Interviewer: The target is a type II toxin-antitoxin system MqsR family toxin from Anaerovibrio.

Target sequence: MPKVMDKYTPTYNLDSFKKSKYGIKQSALFGAAAMGFELKDILQAVDSMLPEHFYKSMTSYQNYQIWQDVYHVPYKGYLIYIKFVQGTITEFDLISFKEK

Starting nanobody: DVQLVESGGGSVQAGGSLRLSCAASGKSLFDYAIGWFRQAPGKEREGVAAGIWLAGLTYYADSVKGRFTVSLDNAENTVYLQMNSLKPEDTALYYCAAQGLDTVYVDDPDKYQYWGQGTQVTVSS

Backbone model:
Amino acid sequence: MPKVMDKYTPTYNLDSFKKSKYGIKQSALFGAAAMGFELKDILQAVDSMLPEHFYKSMTSYQNYQIWQDVYHVPYKGYLIYIKFVQGTITEFDLISFKEK
Amino acid sequence: DVQLVESGGGSVQAGGSLRLSCAASGKSLFDYAIGWFRQAPGKEREGVAAGIWLAGLTYYADSVKGRFTVSLDNAENTVYLQMNSLKPEDTALYYCAAQGLDTVYVDDPDKYQYWGQGTQVTVSS
């Protein structure tokens, strides 16, 4: 059965992402570094994600067929914009990690 | 291609220190994520530490945090693993490995494309 894709409903299962060996794109790496975080902070922030942190699902102008889920995640006194998408090599890629 | 050669392994008493080197030829390690892995007899290979110098990020396994430090000497194109307060359970064959920075997979040896041949560390009680 096809799933309805829209910005108000998560496109991907959050637990599946959290348990996956997701890839981390450069944009997320530099976002974390700009916050003064270590690589472990990315992993711990993802581990702390909850369904109620969901903000929206979205596509990009480059590919309207691929949805990306955005969460606003409290971590170490920050509210972090975390965005992930279905991965091309593995199940998921983390594509944004930055202060909201 | 990046070619990696580890050195600096050896035998040491518990509480001692060693510094491992991972020297590279071909390409600058500054442009790679560099991981240190270890494998003890009868165990699976496990991630120990990693550095992503372009982003200024490091990672340490819980078992070595506070005792091990990874660093890059960009001029010598060499990554170091400083290992302090060594314990017998640190005994293993230690490898350095490199992966590209387009997408980084933390602590996943299958995602590292280039590997050294390893250097043995033995910690006696």
């Amino acid at each position: 059965m096809p799933k309805v894709m829209d910005k108000y409903t998560p496109t991907y299962n959050l637990d599946s992402f959290k348990k996956s060996k997701y890839g981390i794109k450069q944009s997320a790496l530099f976002g974390a570094a700009a916050m003064g975080f270590e690589l472990k902070d990315i992993l711990q922030a993802v581990d702390s994600m909850l369904p109620e942190h969901f903000y929206k699902s979205m596509t990009s102008y480059q590919n309207y067929q691929i949805w990306q889920d955005v969460y606003h995640v409290p971590y170490k006194g920050y509210l972090i914009y975390i965005k992930f998408v279905q991965g091309t090599i593995t199940e998921f890629d983390l594509i944004s990690f930055k202060e909201k | 291609d990046v070619q990696l050669v580890e050195s600096g392994g050896g035998s040491v008493q518990a509480g001692g220190s060693l510094r491992l080197s991972c020297a590279a030829s071909g390409k600058s390690l500054f442009d790679y994520a560099i991981g240190w892995f270890r494998q003890a007899p009868g165990k699976e290979r496990e991630g120990v530490a990693a550095g992503i110098w372009l982003a200024g990020l490091t990672y340490y396994a819980d078992s070595v945090k506070g005792r091990f430090t990874v660093s890059l000497d960009n001029a010598e194109n060499t990554v170091y693993l400083q290992m302090n307060s060594l314990k017998p359970e640190d005994t293993a064959l230690y490898y350095c490995a490199a992966q590209g920075l387009d997408t980084v997979y933390v602590d996943d040896p299958d995602k590292y494309q280039y590997w050294g041949q390893g250097t043995q560390v033995t910690v006696s009680s």

Designer: Every structure and binding outcome here comes from prediction, with nothing measured.

Interviewer: Numbering sequentially along each chain, the first mutation is D108Y in the binder's CDR3, where the aspartate only grazes target K21. What happens?

Designer: Predicted affinity is much higher, and this variant becomes the incumbent. Y108 rests against K21, which also gains contact with binder Y105 and a salt bridge to binder D110. Binder Y105 and V106 let go of target T90 and L39, respectively. The ring probably offers the lysine's long hydrocarbon stem more surface than aspartate does.

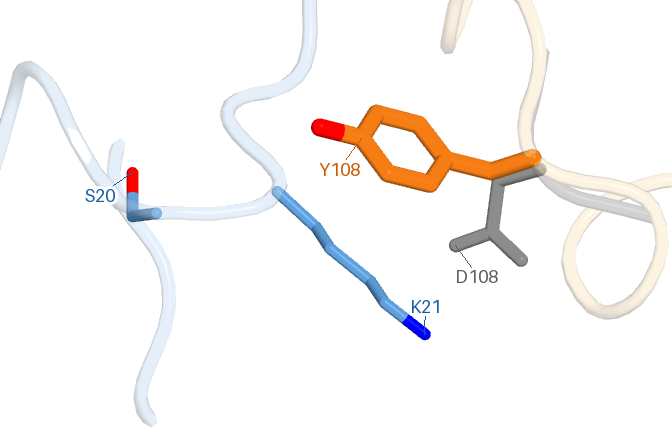
D108Y is shown near target S20 and K21, with the old side chain gray, the new one orange and the target's residues blue. Dashes in these pictures mark polar contacts in a single prediction; the description keeps to bonds found in a majority of the models.

Interviewer: In CDR2, L57 lies against target L29, A33, E38 and L39. How does L57E fare?

Designer: It is far inferior by the score, and no reliable binding pose emerges. A likely reason is that glutamate brings a charge into a mostly nonpolar patch, next to the target's own acidic E38.

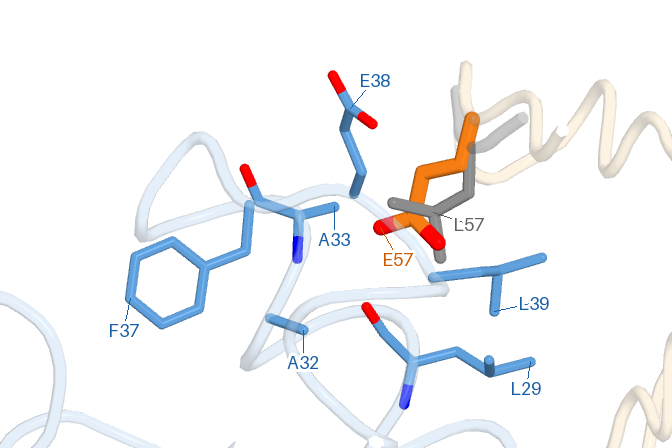
L57E is overlaid on the earlier design's pose, near target L29, A33, E38 and L39.

Interviewer: And L57R, putting a positive charge in that leucine's place?

Designer: Predicted affinity is again much lower, with the binder's placement uncertain. Arginine could in principle pair with target E38, but both charges fare badly, suggesting that the nonpolar neighbors matter more.

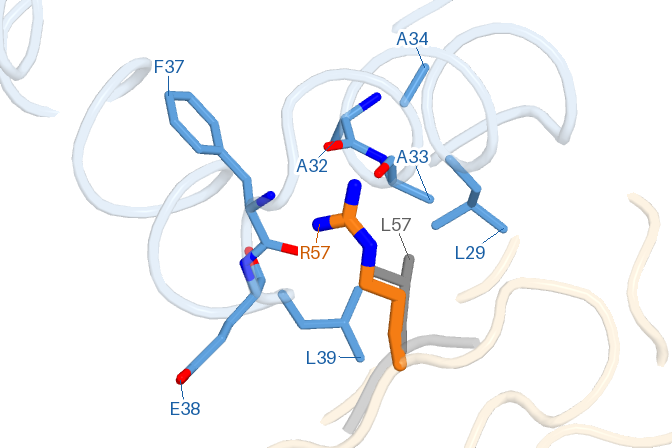
L57R is overlaid on the earlier design's pose, near target L29, A33, E38 and L39.

Interviewer: What about A55V/Y108N? A55 in CDR2 touches target F30, and Y108 touches target K21.

Designer: The pair is superior by the score and becomes the incumbent. V55 reaches target L29 as well as F30, and N108 stays against K21. Binder V106 regains target L39, while binder Y105 and D110 lose their links to K21. Valine's extra nonpolar surface may help, though neither mutation can be credited alone. Evidently 108 need not be aromatic.

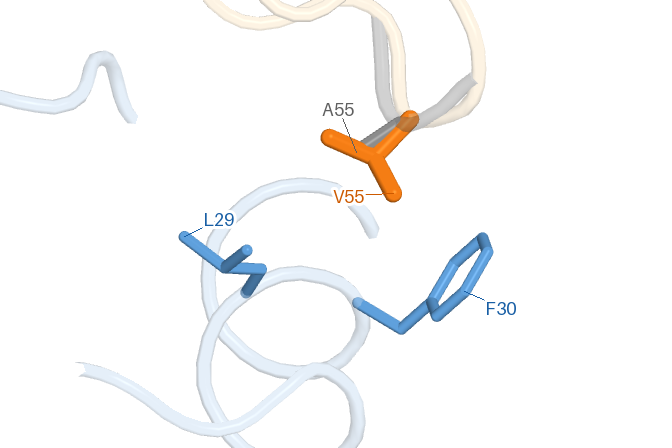
A55V is shown beside target L29 and F30.

Interviewer: Now L101F/D102E in CDR3. L101's backbone hydrogen-bonds to target Q26, and D102 forms a salt bridge with target K25.

Designer: Predicted affinity is lower, so the incumbent stays. F101 spreads over target Q26, L29 and F30, and E102 makes a backbone hydrogen bond with Q26, but the original hydrogen bond and salt bridge are gone. The added ring contact may not repay those losses.

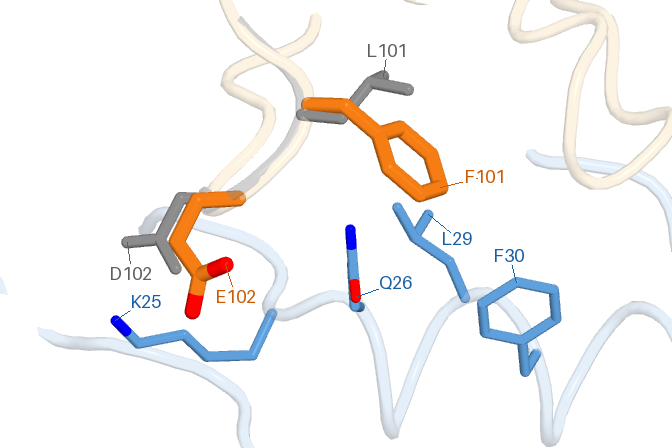
L101F/D102E is shown with target K25, Q26, L29 and F30.

Interviewer: Take L101N/Y105I. L101 has that backbone bond to target Q26, while Y105, also in CDR3, lies on target Y22 and G23 and hydrogen-bonds to E91.

Designer: This variant is far inferior by the score and has no dependable pose. Isoleucine lacks both the flat ring and the hydroxyl, which could explain it, but the polar asparagine may contribute too.

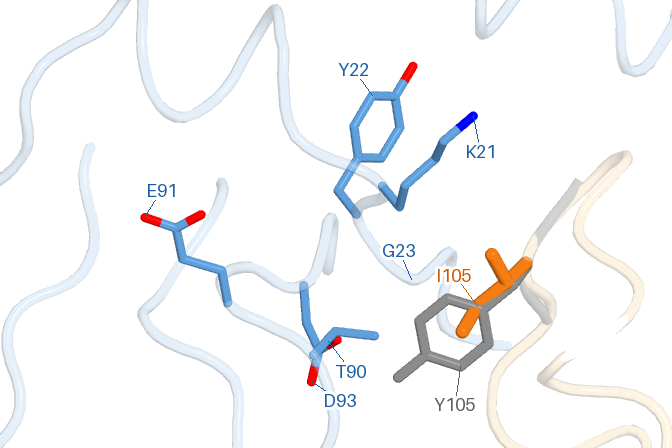
Y105I is shown near target Y22, G23 and E91.

Interviewer: How about L101I/K111G? L101 again starts with its bond to target Q26, and K111 in CDR3 has a salt bridge to target E91.

Designer: The result is a much lower predicted affinity. I101 only brushes target Q26 and L29, without the hydrogen bond, and G111 makes no lasting contact, although binder Y105 picks up target T90. Isoleucine's branching near the backbone may disturb the loop, and glycine removes a charge pair while adding flexibility. Either could be responsible.

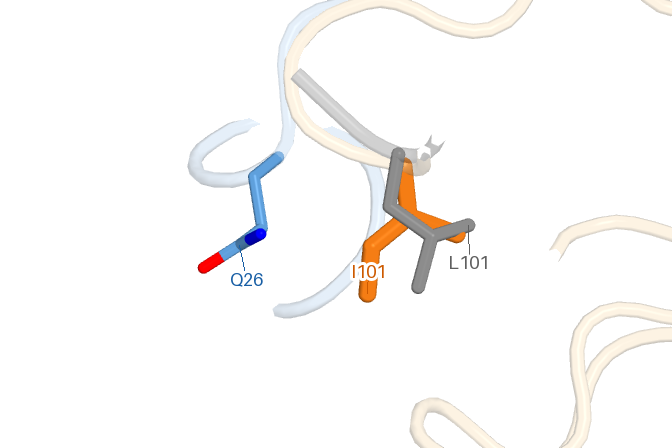
L101I is shown next to target Q26.

Interviewer: What does Y105L do alone, replacing the tyrosine that meets target Y22, G23 and E91?

Designer: By the score it is far inferior, and the complex cannot be placed with confidence. This isolates the position: being hydrophobic is not enough. Tyrosine's flat face probably suits the surface at glycine, which has no side chain, and leucine cannot replace the hydrogen bond.

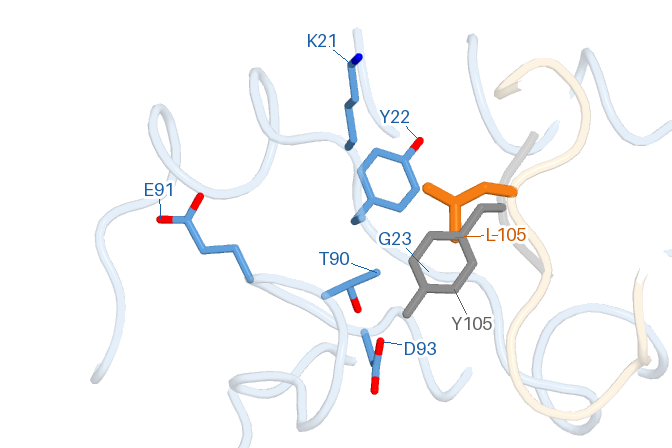
Y105L is shown near target Y22, G23 and E91.

Interviewer: Back in CDR2, what of L57V, at the leucine touching target L29, A33, E38 and L39?

Designer: Predicted affinity ends up much lower. V57 keeps A33 and L39 but loses L29 and E38. Binder T58 gains a backbone hydrogen bond to E38, while framework K65 loses its salt bridge to it. Valine seems too short to span the patch.

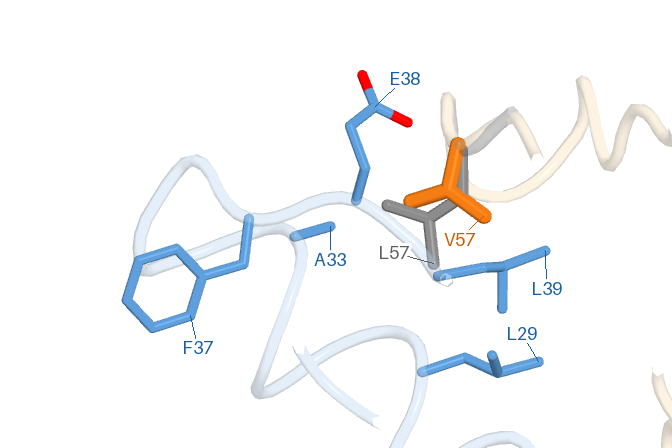
L57V is shown with target L29, A33, E38 and L39.

Interviewer: Next is L54V/Y59D, both in CDR2. L54 skims target F30, and Y59 leans on target L39.

Designer: That combination is far inferior by the score. The new residues keep those same contacts, but binder I52 loses target L39, and binder L57 loses A33 and L39. An acid beside L39 may unsettle the whole nonpolar cluster, though valine's share is unknown.

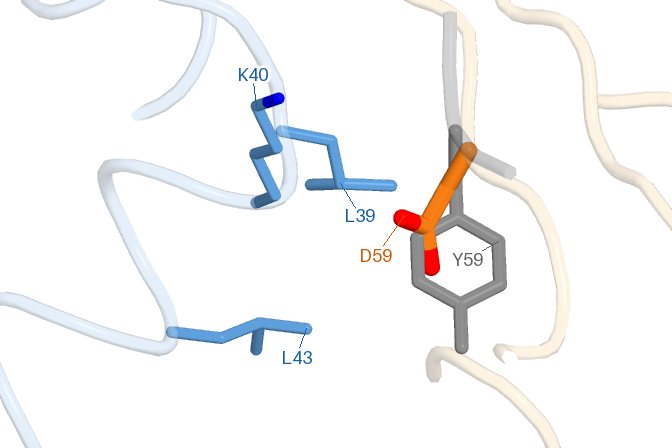
Y59D is shown near target L39, K40 and L43.

Interviewer: And T58I/T103G? T58 in CDR2 shares a backbone hydrogen bond with target L39. T103 in CDR3 touches target G23 and hydrogen-bonds to K25.

Designer: Predicted affinity is far lower, without a trustworthy pose. Glycine removes the side chain at 103 and may loosen the loop. Isoleucine could in principle keep the backbone bond, but its effect cannot be separated out.

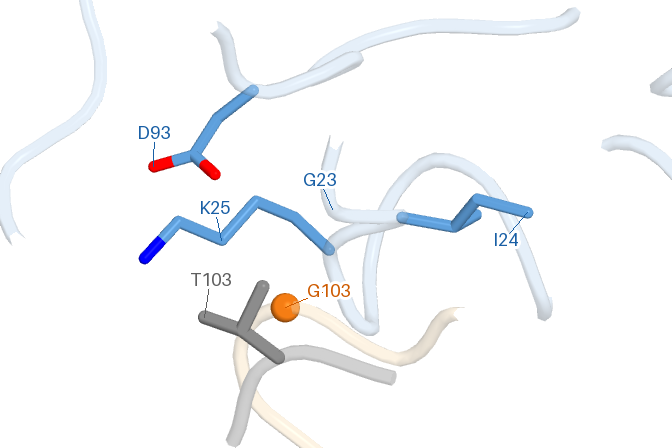
T103G is shown beside target G23, I24 and K25.

Interviewer: N108 sits against target K21. What does N108P do?

Designer: It leaves the design far inferior by the score. P108 has no persistent target contact, though binder Y105 gains target T90. Proline restricts the backbone and lacks an amide hydrogen, so it may bend the loop away from K21.

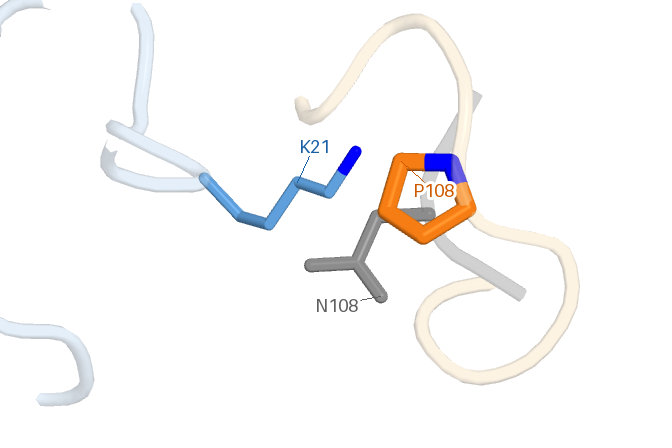
N108P is shown near target K21.

Interviewer: Consider T58I/Y105E, changing the threonine bonded to target L39's backbone and the tyrosine at target Y22, G23 and E91.

Designer: Much lower predicted affinity follows, and the pose is unresolved. Glutamate removes the ring and could repel target E91 and nearby D93. T58I appears in another poor pair, but never alone, so its own cost is unclear.

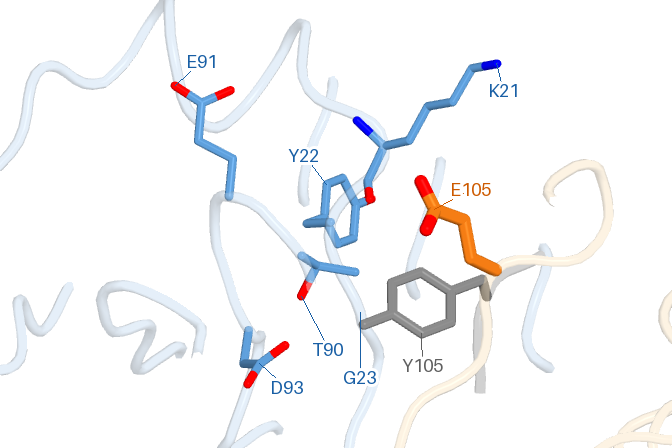
Y105E is shown near target Y22, G23, E91 and D93.

Interviewer: What about Y105F/V106A? Y105 has those same partners, and its CDR3 neighbor V106 touches target L39.

Designer: This too is far inferior by the score, with no convincing pose. Phenylalanine keeps the ring but drops the hydroxyl, and alanine shortens the reach toward L39. Either loss might matter, so this does not establish that the hydroxyl is essential.

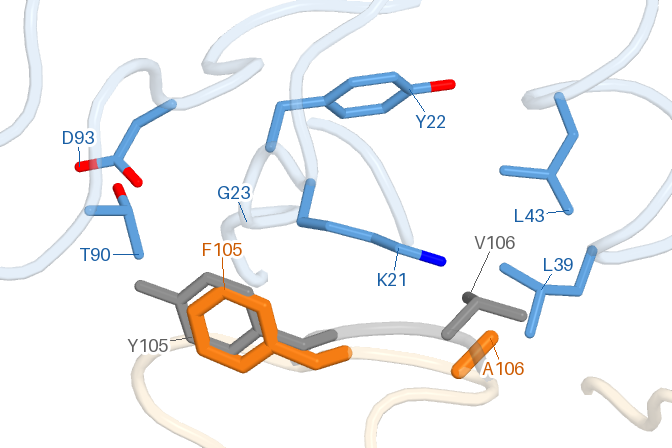
Y105F/V106A is shown with target Y22, G23, L39 and L43.

Interviewer: Then L57M/T103V. L57 contacts target L29, A33, E38 and L39, and T103 touches target G23 and hydrogen-bonds to K25.

Designer: Predicted affinity is higher, making this the incumbent. M57 keeps leucine's partners and adds target A32 and I42. V103 holds G23 and trades the hydrogen bond for contact with target T88. Binder T58's backbone bond moves from L39 to E38, and binder K65 loses its salt bridge. Long, flexible methionine plausibly fills the patch better, while valine preserves threonine's shape, but the gain belongs to the pair.

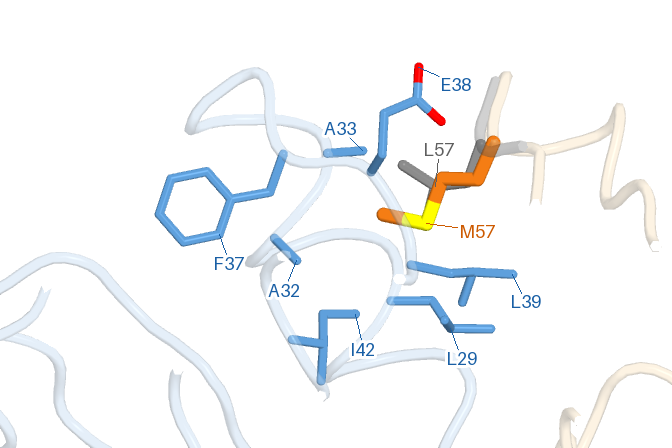
L57M is shown among target L29, A32, A33, E38, L39 and I42.

Interviewer: How does L54E/V106L fare? L54 rests on target F30, and V106 on target L39.

Designer: It is far inferior by the score. E54 still touches F30, and L106 adds target L43. Binder Y105, D107 and K111 gain polar links to target D93, K21 and E91, respectively, but binder L101 loses its bond to Q26 and V103 leaves T88. A charge against F30 may be costly, or the larger leucine may shift CDR3. The contacts do not settle which.

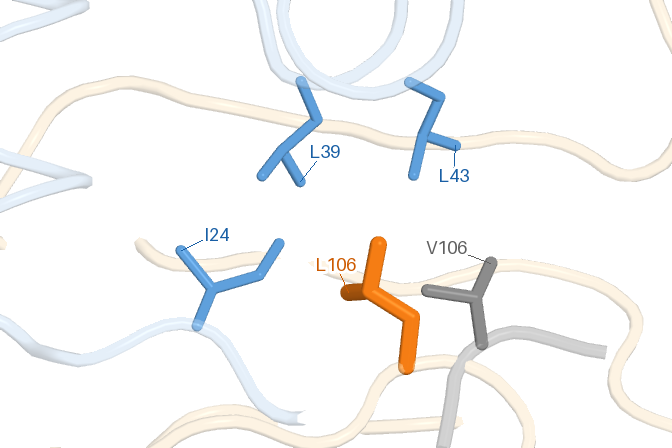
V106L is shown near target I24, L39 and L43.

Interviewer: Which design is best overall?

Designer: The one carrying A55V/L57M/T103V/D108N. Its predicted affinity is much higher than the starting nanobody's, and its modelled interface is confident.

Final sequence: DVQLVESGGGSVQAGGSLRLSCAASGKSLFDYAIGWFRQAPGKEREGVAAGIWLVGMTYYADSVKGRFTVSLDNAENTVYLQMNSLKPEDTALYYCAAQGLDVVYVDNPDKYQYWGQGTQVTVSS

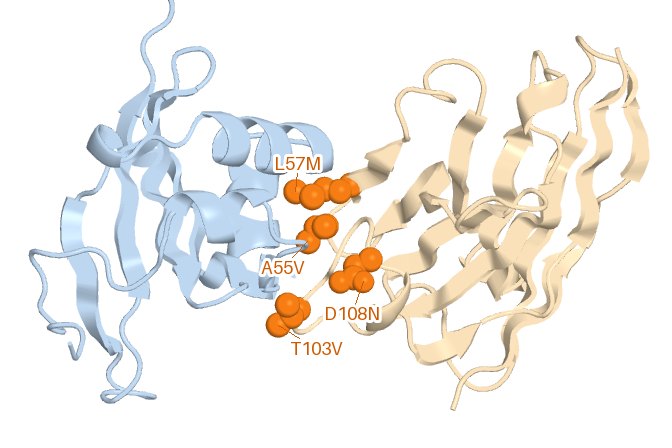
The final complex has the target in pale blue and the binder in pale orange, with side chains that differ from the start as orange spheres.

Interviewer: What does this target want from a binder?

Designer: The predictions favor nonpolar coverage of the target's helical patch around L29, F30, A33 and L39, supplied by binder I52, L54, V55, M57, Y59 and V106. Position 57 does best with a long, uncharged side chain, leucine or methionine.

In CDR3, they favor keeping the backbone hydrogen bonds from binder L101 and D102 to target Q26, and from V104 to target I24. Position 103 accepts threonine or valine, 105 prefers tyrosine against target Y22 and G23, and 108 accommodates tyrosine or asparagine beside target K21.

They disfavor a charge or the shorter valine at 57, replacing tyrosine 105, and proline at 108. Acids at 54 or 59, glycine at 103 or 111, and changes at 101 also warrant caution, though that evidence comes only from paired mutations.